# Substitutions in a nanobody against ribosomal protein S1p

The target is bacterial small-subunit ribosomal protein S1p: MSENANNENNDLLDALNSVSEVNVGDVVSAEVLAIDDNQQLIVGIEGAGVEGVVPQRELASDQDVKDIKIGDKLQLVVTSRIGSDKEGGSYLLSSRRYKLVRFGTN

The starting nanobody, numbered sequentially along its chain: QVQLVESGGGLVRTGGSLRLSCAASGSNLSFLMTKWYRQAPGLQREWIATIYDNGLTRYASSVEGRFTGSRENEETVYLYLNNLEPEDTAVYYCEVLVSDDLRVYWGQGTQVTVSS

Folding the sequences together gives this model.
Amino acid sequence: MSENANNENNDLLDALNSVSEVNVGDVVSAEVLAIDDNQQLIVGIEGAGVEGVVPQRELASDQDVKDIKIGDKLQLVVTSRIGSDKEGGSYLLSSRRYKLVRFGTN
Amino acid sequence: QVQLVESGGGLVRTGGSLRLSCAASGSNLSFLMTKWYRQAPGLQREWIATIYDNGLTRYASSVEGRFTGSRENEETVYLYLNNLEPEDTAVYYCEVLVSDDLRVYWGQGTQVTVSS
Repeated sequence: MSENANNENNDLLDALNSVSEVNVGDVVSAEVLAIDDNQQLIVGIEGAGVEGVVPQRELASDQDVKDIKIGDKLQLVVTSRIGSDKEGGSYLLSSRRYKLVRFGTN
Repeated sequence: QVQLVESGGGLVRTGGSLRLSCAASGSNLSFLMTKWYRQAPGLQREWIATIYDNGLTRYASSVEGRFTGSRENEETVYLYLNNLEPEDTAVYYCEVLVSDDLRVYWGQGTQVTVSS
């Protein structure tokens, strides 16, 4: 369900972009938008038009932030929602948790 | 330990402007993500803005075009409120995800009152 409260042009743009819901526990694909001064990742959740954060400690043990570049794609698990479950929500995400979900405990 | 303080509220006439700030005190911590909320008497808390530490911002439709958030430094975020209307009267709160411990903290709020 797209989030749209404005006009016909916004409705059309949302339909063209095919926005998906994001729920805790979901596996999502996300694109790295920035790496902050504390080596956390700001990511865009693909298909959803919302942002999330991957804390450095939630990178998998075989990932190093110095090897991650803006534009890289990651598979992540949504671990929590911060803020509204409608407009204004943001998400914490985990690569470490994704690997546990897909491959089991290390 | 970590104490967040909102400030900058006050009484202003319709069409006026205010700058709110959300700042940590007594701590050397980094704000990873700051969300602003407001709550008018008898109403549920309303999300109004998100500011990430990379400069990305998001706004509720009710305030977009009128409010602007910016990160001043690692421990301080501003919210500029422009073209204020009486319906913007509320207590404004910040909610901060702190990078160092990945905990969410809230301030005590700052009152904004817009007179007609």

All structures and binding outcomes here are computational predictions, and none comes from an assay.

1. With the starting nanobody as our template, would Y52K and R58N strengthen its grip on the target? Result: No, the predicted grip is far weaker. In CDR2, binder Y52 lies against target I42, E51 and V53 and hydrogen-bonds to S90, while binder R58 forms a salt bridge with target E51. The variant cannot be placed reliably, plausibly because both the ring and the bridging arginine are gone.

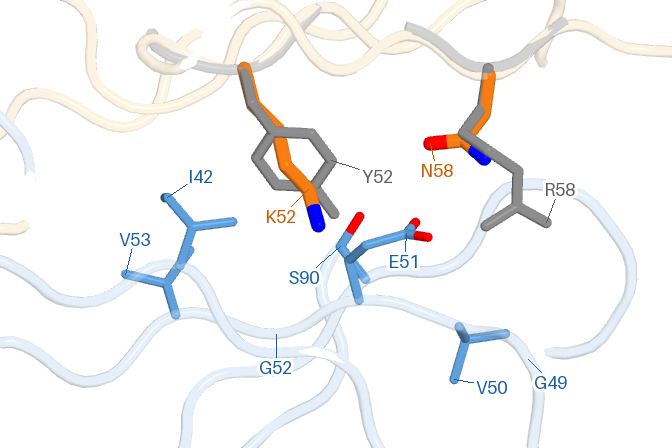
Y52K and R58N on the template's pose near target I42, E51 and V53, with old side chains gray, new ones orange and target residues blue. Each close-up shows one of several predicted models, with close polar atoms joined by dashes; the text counts only contacts that most of the models share.

2. Would T50F and L56G hurt how the binder sticks? Result: Yes, they are predicted to hurt badly. Binder T50 only grazes target G88 and S90, and binder L56 rests on target E51. No dependable binding arrangement emerges. Phenylalanine may crowd the target's loop, while glycine removes a packing side chain.

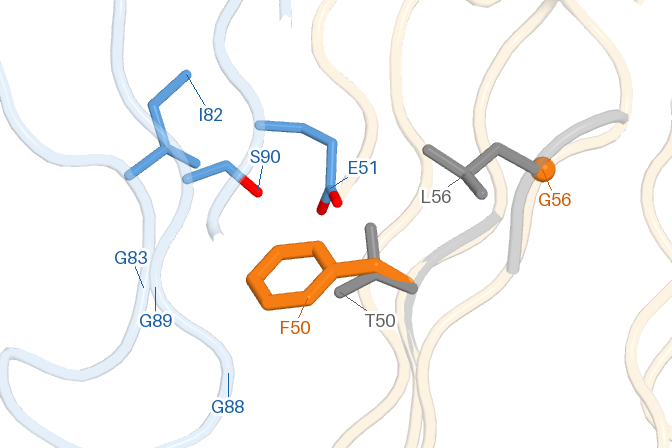
T50F and L56G on the template's pose, near target E51, G88 and S90.

3. In which direction do K35R and L97F shift affinity? Result: Downward; predicted affinity drops steeply. Binder K35 and L97 both touch target I82, and the lysine hydrogen-bonds to target S90 and the G88 backbone. The variant's placement is uncertain. Charge and hydrophobicity are preserved, so extra bulk may be the trouble.

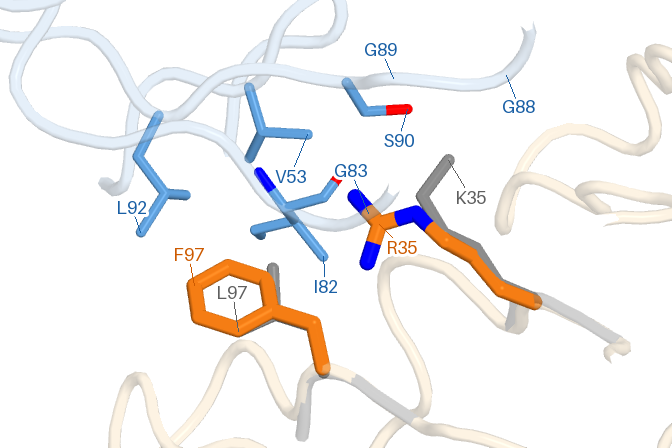
K35R and L97F on the template's pose, near target I82, G88 and S90.

4. Would E95L and L102V, both in CDR3, tighten the grip? Result: No, the modelled grip weakens greatly. Binder E95 just brushes target I82 and G83, whereas binder L102 sits against target P55 and R57. Valine may fall short of that patch, but without a credible complex or separate tests, neither substitution can be blamed.

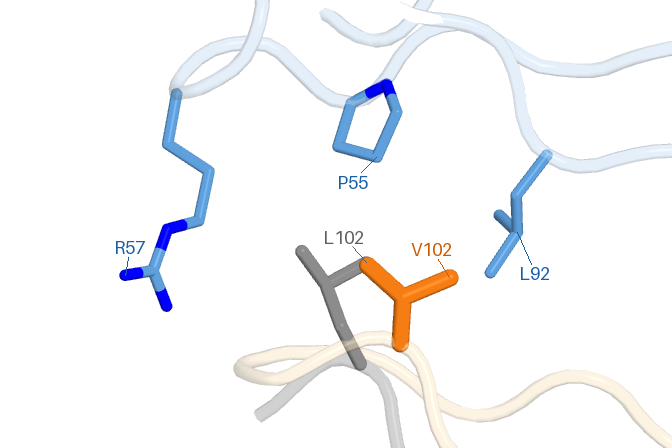
L102V beside target P55, R57 and L92.

5. Would N54W and L102E harm binding? Result: Yes, a large loss is predicted. Binder N54 fits against target A34 and I42, where tryptophan may be too big. Glutamate at binder 102 could in principle pair with target R57, but it sacrifices leucine's nonpolar surface, and the variant finds no settled position.

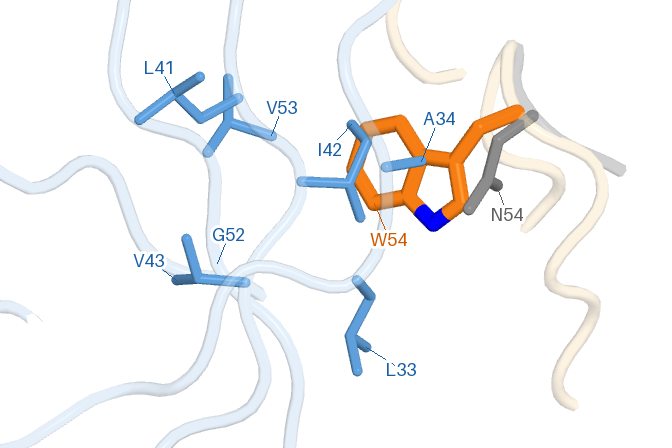
N54W on the template's pose, near target L33, A34 and I42.

6. Which way do L32V and K35H move affinity? Result: Sharply downward, by prediction. In CDR1, binder L32 contacts target Q40 and V53, and binder K35 reaches target G88 and S90. Both replacements are shorter and may not span those gaps, though their contacts remain unresolved.

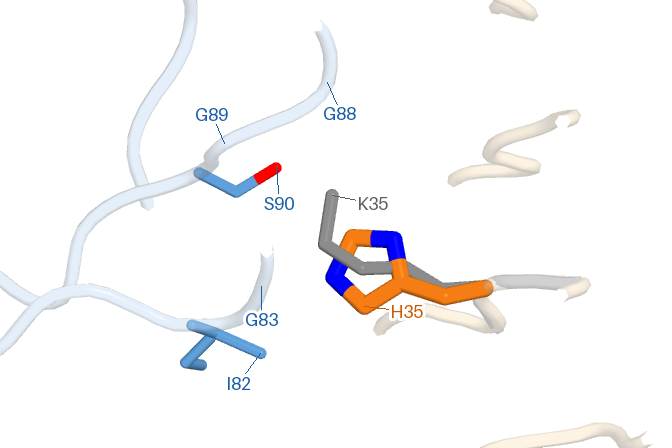
K35H on the template's pose, near target I82, G88 and S90.

7. Would L97P and L102R strengthen the hold? Result: No, it is expected to be much weaker. The two binder leucines cover target I82, P55 and R57, and no clear docking survives their replacement. Proline may distort the base of CDR3, and arginine may repel target R57.

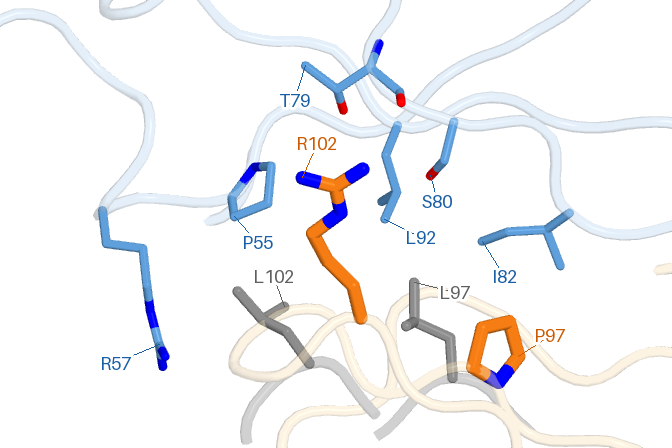
L97P and L102R on the template's pose, near target P55, R57 and I82.

8. Would K35L and D101Y hurt? Result: Yes, predicted binding suffers severely. Binder D101 hardly meets target R57, whereas binder K35 supplies two hydrogen bonds that leucine cannot make. Their loss is the likelier cause, although the tyrosine may contribute and the variant's geometry is uncertain.

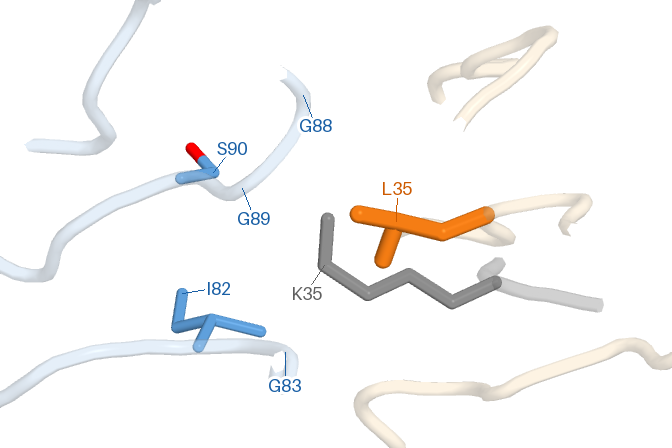
K35L beside target I82, G88 and S90.

9. Where do Y52L and S99I take affinity? Result: In neither direction; predicted affinity is about unchanged. Binder L52 keeps target I42 and adds L33, but gives up E51, V53 and the S90 hydrogen bond. Binder I99 loses serine's bonds to target N38 and Q40. The nanobody shifts, bringing its L32 onto target D36 and I42 and moving its M33 from target I82 and S90 to E51. This repacking may offset the losses, and the template stays.

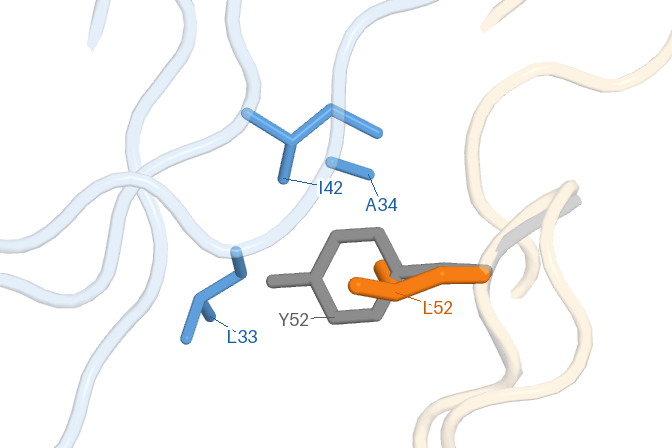
Y52L near target L33, A34 and I42, with the old binder laid onto the new pose.

10. Would Y52D and N54G improve the grip? Result: No, the computed grip is far poorer, with no trustworthy placement. Aspartate would put negative charge beside target E51 and the nonpolar I42 and V53. Glycine would forfeit binder N54's packing against target A34 and I42.

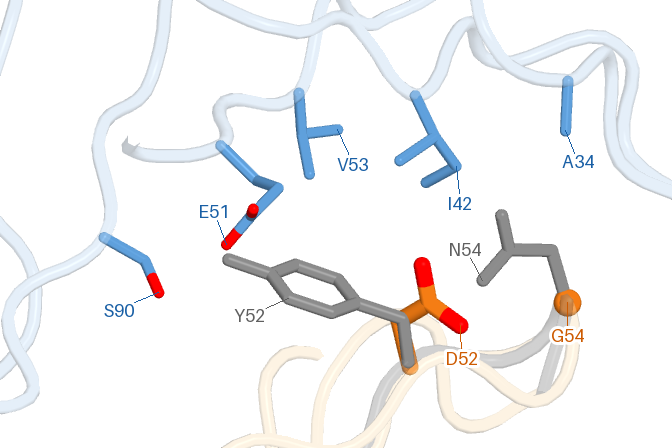
Y52D and N54G on the template's pose, near target A34, I42 and E51.

11. Would L32E and S99Q impair binding? Result: Yes, they are predicted to hurt. Glutamate brings charge to where binder L32 meets target Q40 and V53, and glutamine may be too long to reproduce binder S99's bonds to target N38 and Q40. The new contacts cannot be assigned with confidence.

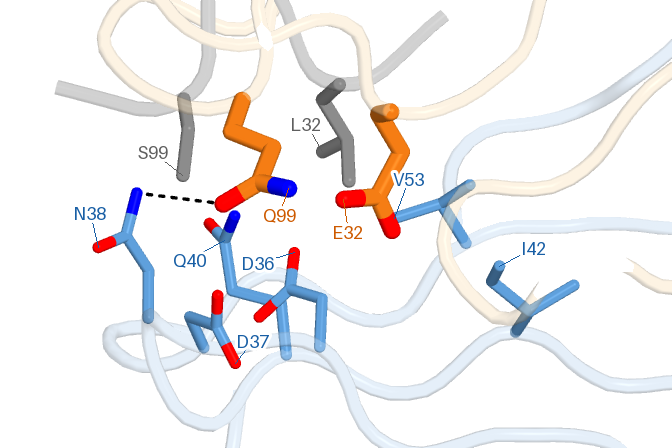
L32E and S99Q near target D36, N38, Q40 and V53.

12. In which direction do L32Y and Y52D push affinity? Result: Downward; a large drop is expected. Aspartate again replaces the binder's ring beside target E51, while tyrosine at binder 32 may crowd target Q40 and V53. Neither variant containing Y52D docks convincingly, but neither tests it alone.

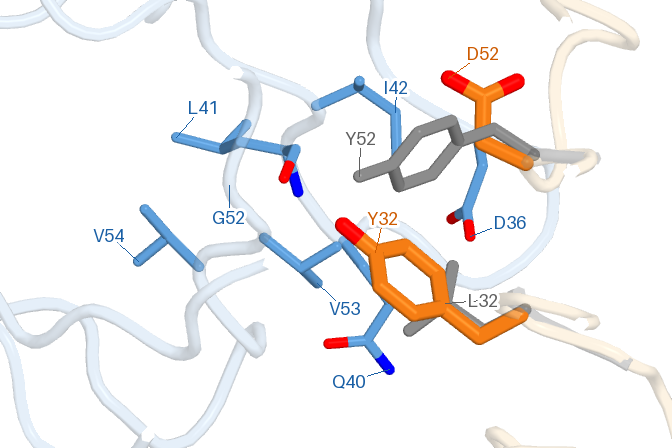
L32Y and Y52D on the template's pose, near target Q40, I42 and V53.

13. Would L32M and T50M strengthen binding? Result: No, predicted binding is far weaker. Methionine keeps binder 32 nonpolar but changes its shape against target Q40 and V53, and at binder 50 it may overfill the space by target G88 and S90. With no well-defined complex, these remain guesses.

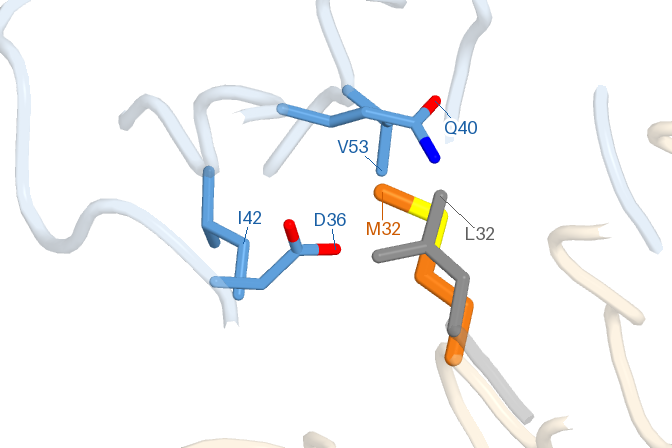
L32M beside target Q40, I42 and V53.

14. Would S30N and D101E hurt how the binder sticks? Result: Yes, modelled binding worsens. Binder N30 gains a hydrogen bond to target N38, while binder E101 still only skims target R57. As the nanobody shifts, its E95 bonds to the target's G83 backbone, its K35 presses on target S90, and its Y52 loses the bond to that serine. These contacts do not readily explain the decline.

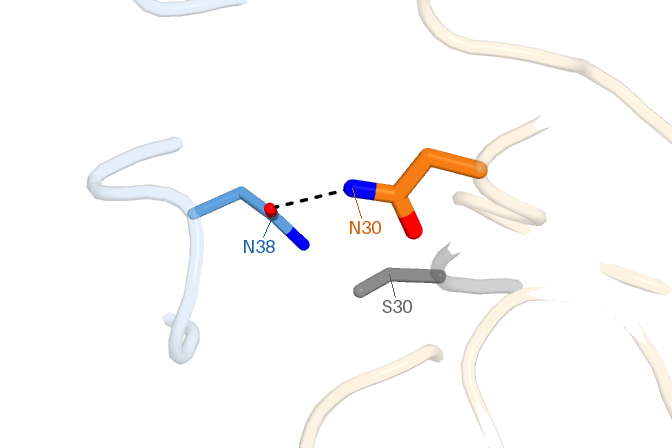
S30N beside target N38.

15. Which way do D53T and D100E shift affinity? Result: Upward; predicted affinity rises, and this variant becomes the template. Binder D53 sits close to target D36, acid against acid. Threonine keeps the packing without the charge, plausibly relieving repulsion. Binder E100 loses its predecessor's backbone bond to target R57 and merely brushes N38. Binder L32 and M33 repack as in variant 9, and binder Y52 loses its bond to target S90. Neither substitution can take sole credit.

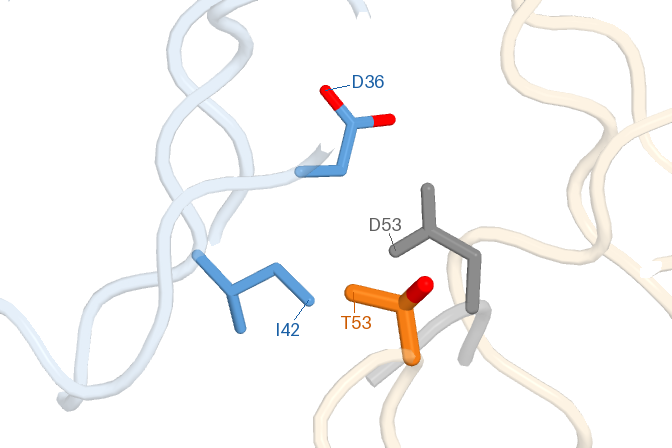
D53T beside target D36 and I42.

16. Would S30I and V104P strengthen this template's grip? Result: No, the predicted grip weakens greatly. Binder I30 now grazes target D37 and N38, where serine has no steady contact. Binder P104 rests on target G83, which valine only brushes. The added contacts do not account for the loss; proline may strain the CDR3 backbone.

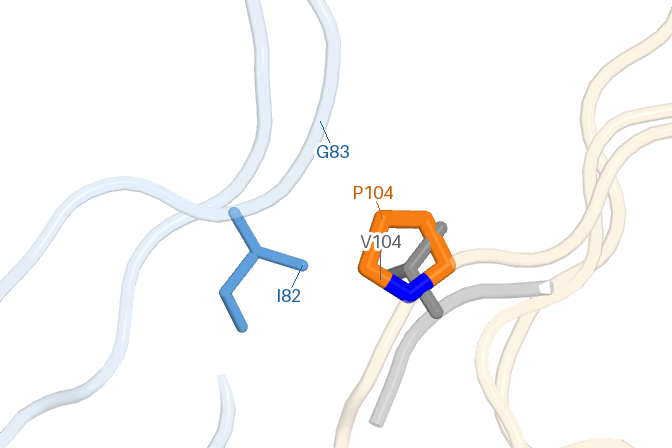
V104P beside target I82 and G83.

17. Would S99M and V104P damage binding? Result: Yes, heavy damage is predicted, and no reliable arrangement remains. In this template, the side chain of binder S99 hydrogen-bonds to target D36, N38 and Q40, a network methionine cannot reproduce. V104P, shared with the previous variant, is also suspect.

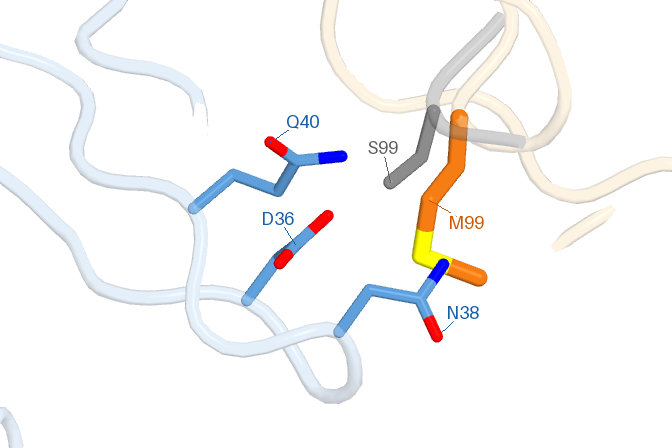
S99M on the template's pose, near target D36, N38 and Q40.

18. In which direction do N54A and L56F move affinity? Result: Upward; predicted affinity rises greatly, and both are kept. Binder A54 trades asparagine's contacts with target A34 and the L33 backbone for packing on D36. Where binder L56 scarcely reaches target L33, phenylalanine spreads across L33, I42 and E51. The nanobody resettles, with its L32 on target Q40 and P55 and its M33 on target V53. Broader coverage of the target's strands is a plausible cause, though the two substitutions are not separated.

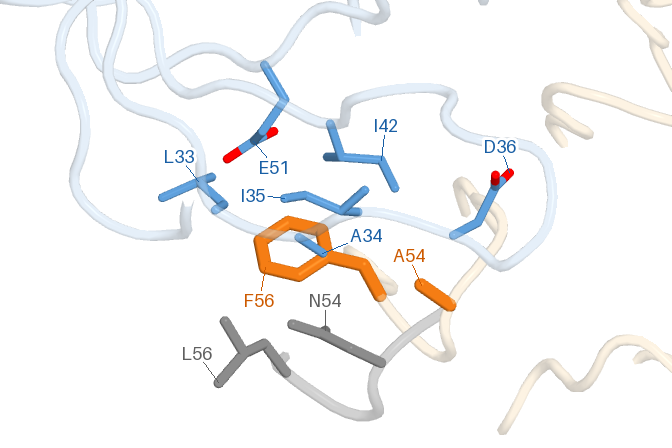
N54A and L56F near target L33, D36, I42 and E51.

The best design overall carries D53T, N54A, L56F and D100E, and is predicted to bind far better than the start, with a confidently modelled interface: QVQLVESGGGLVRTGGSLRLSCAASGSNLSFLMTKWYRQAPGLQREWIATIYTAGFTRYASSVEGRFTGSRENEETVYLYLNNLEPEDTAVYYCEVLVSEDLRVYWGQGTQVTVSS

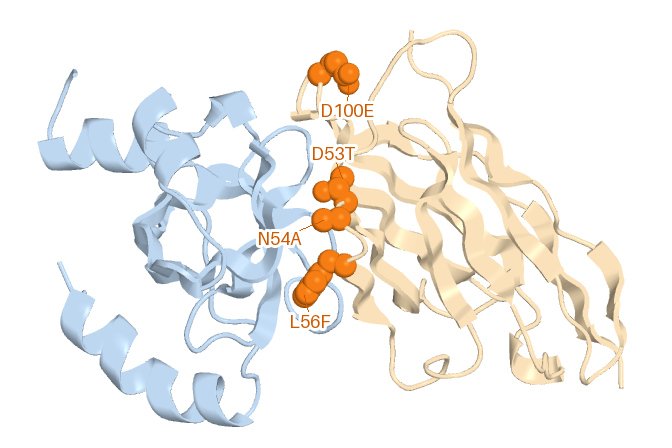
The final complex, with the target pale blue, the binder pale orange and side chains that differ from the start as orange spheres.

What, then, does this target want? The predictions favor broad side chains over its strand residues L33, I42, E51 and V53, supplied by binder Y52 and F56, although leucine at 52 is tolerated in one pairing. Beside target D36, they favor small, uncharged residues such as binder T53 and A54.

They also favor keeping binder K35 for hydrogen bonds to target G88 and S90, binder R58 for the salt bridge to target E51, and binder W47 against target E87 and G88. Nonpolar side chains complete the interface, with binder L32 and L102 around target P55 and binder M33 and V104 on target I82.

The predictions argue against charge at binder 52, an acid facing target D36, proline at binder 97 or 104, bulk at binder 50, and the replacements tried for binder L32, K35 and L102. Because every variant changes two residues, each of these preferences remains an inference.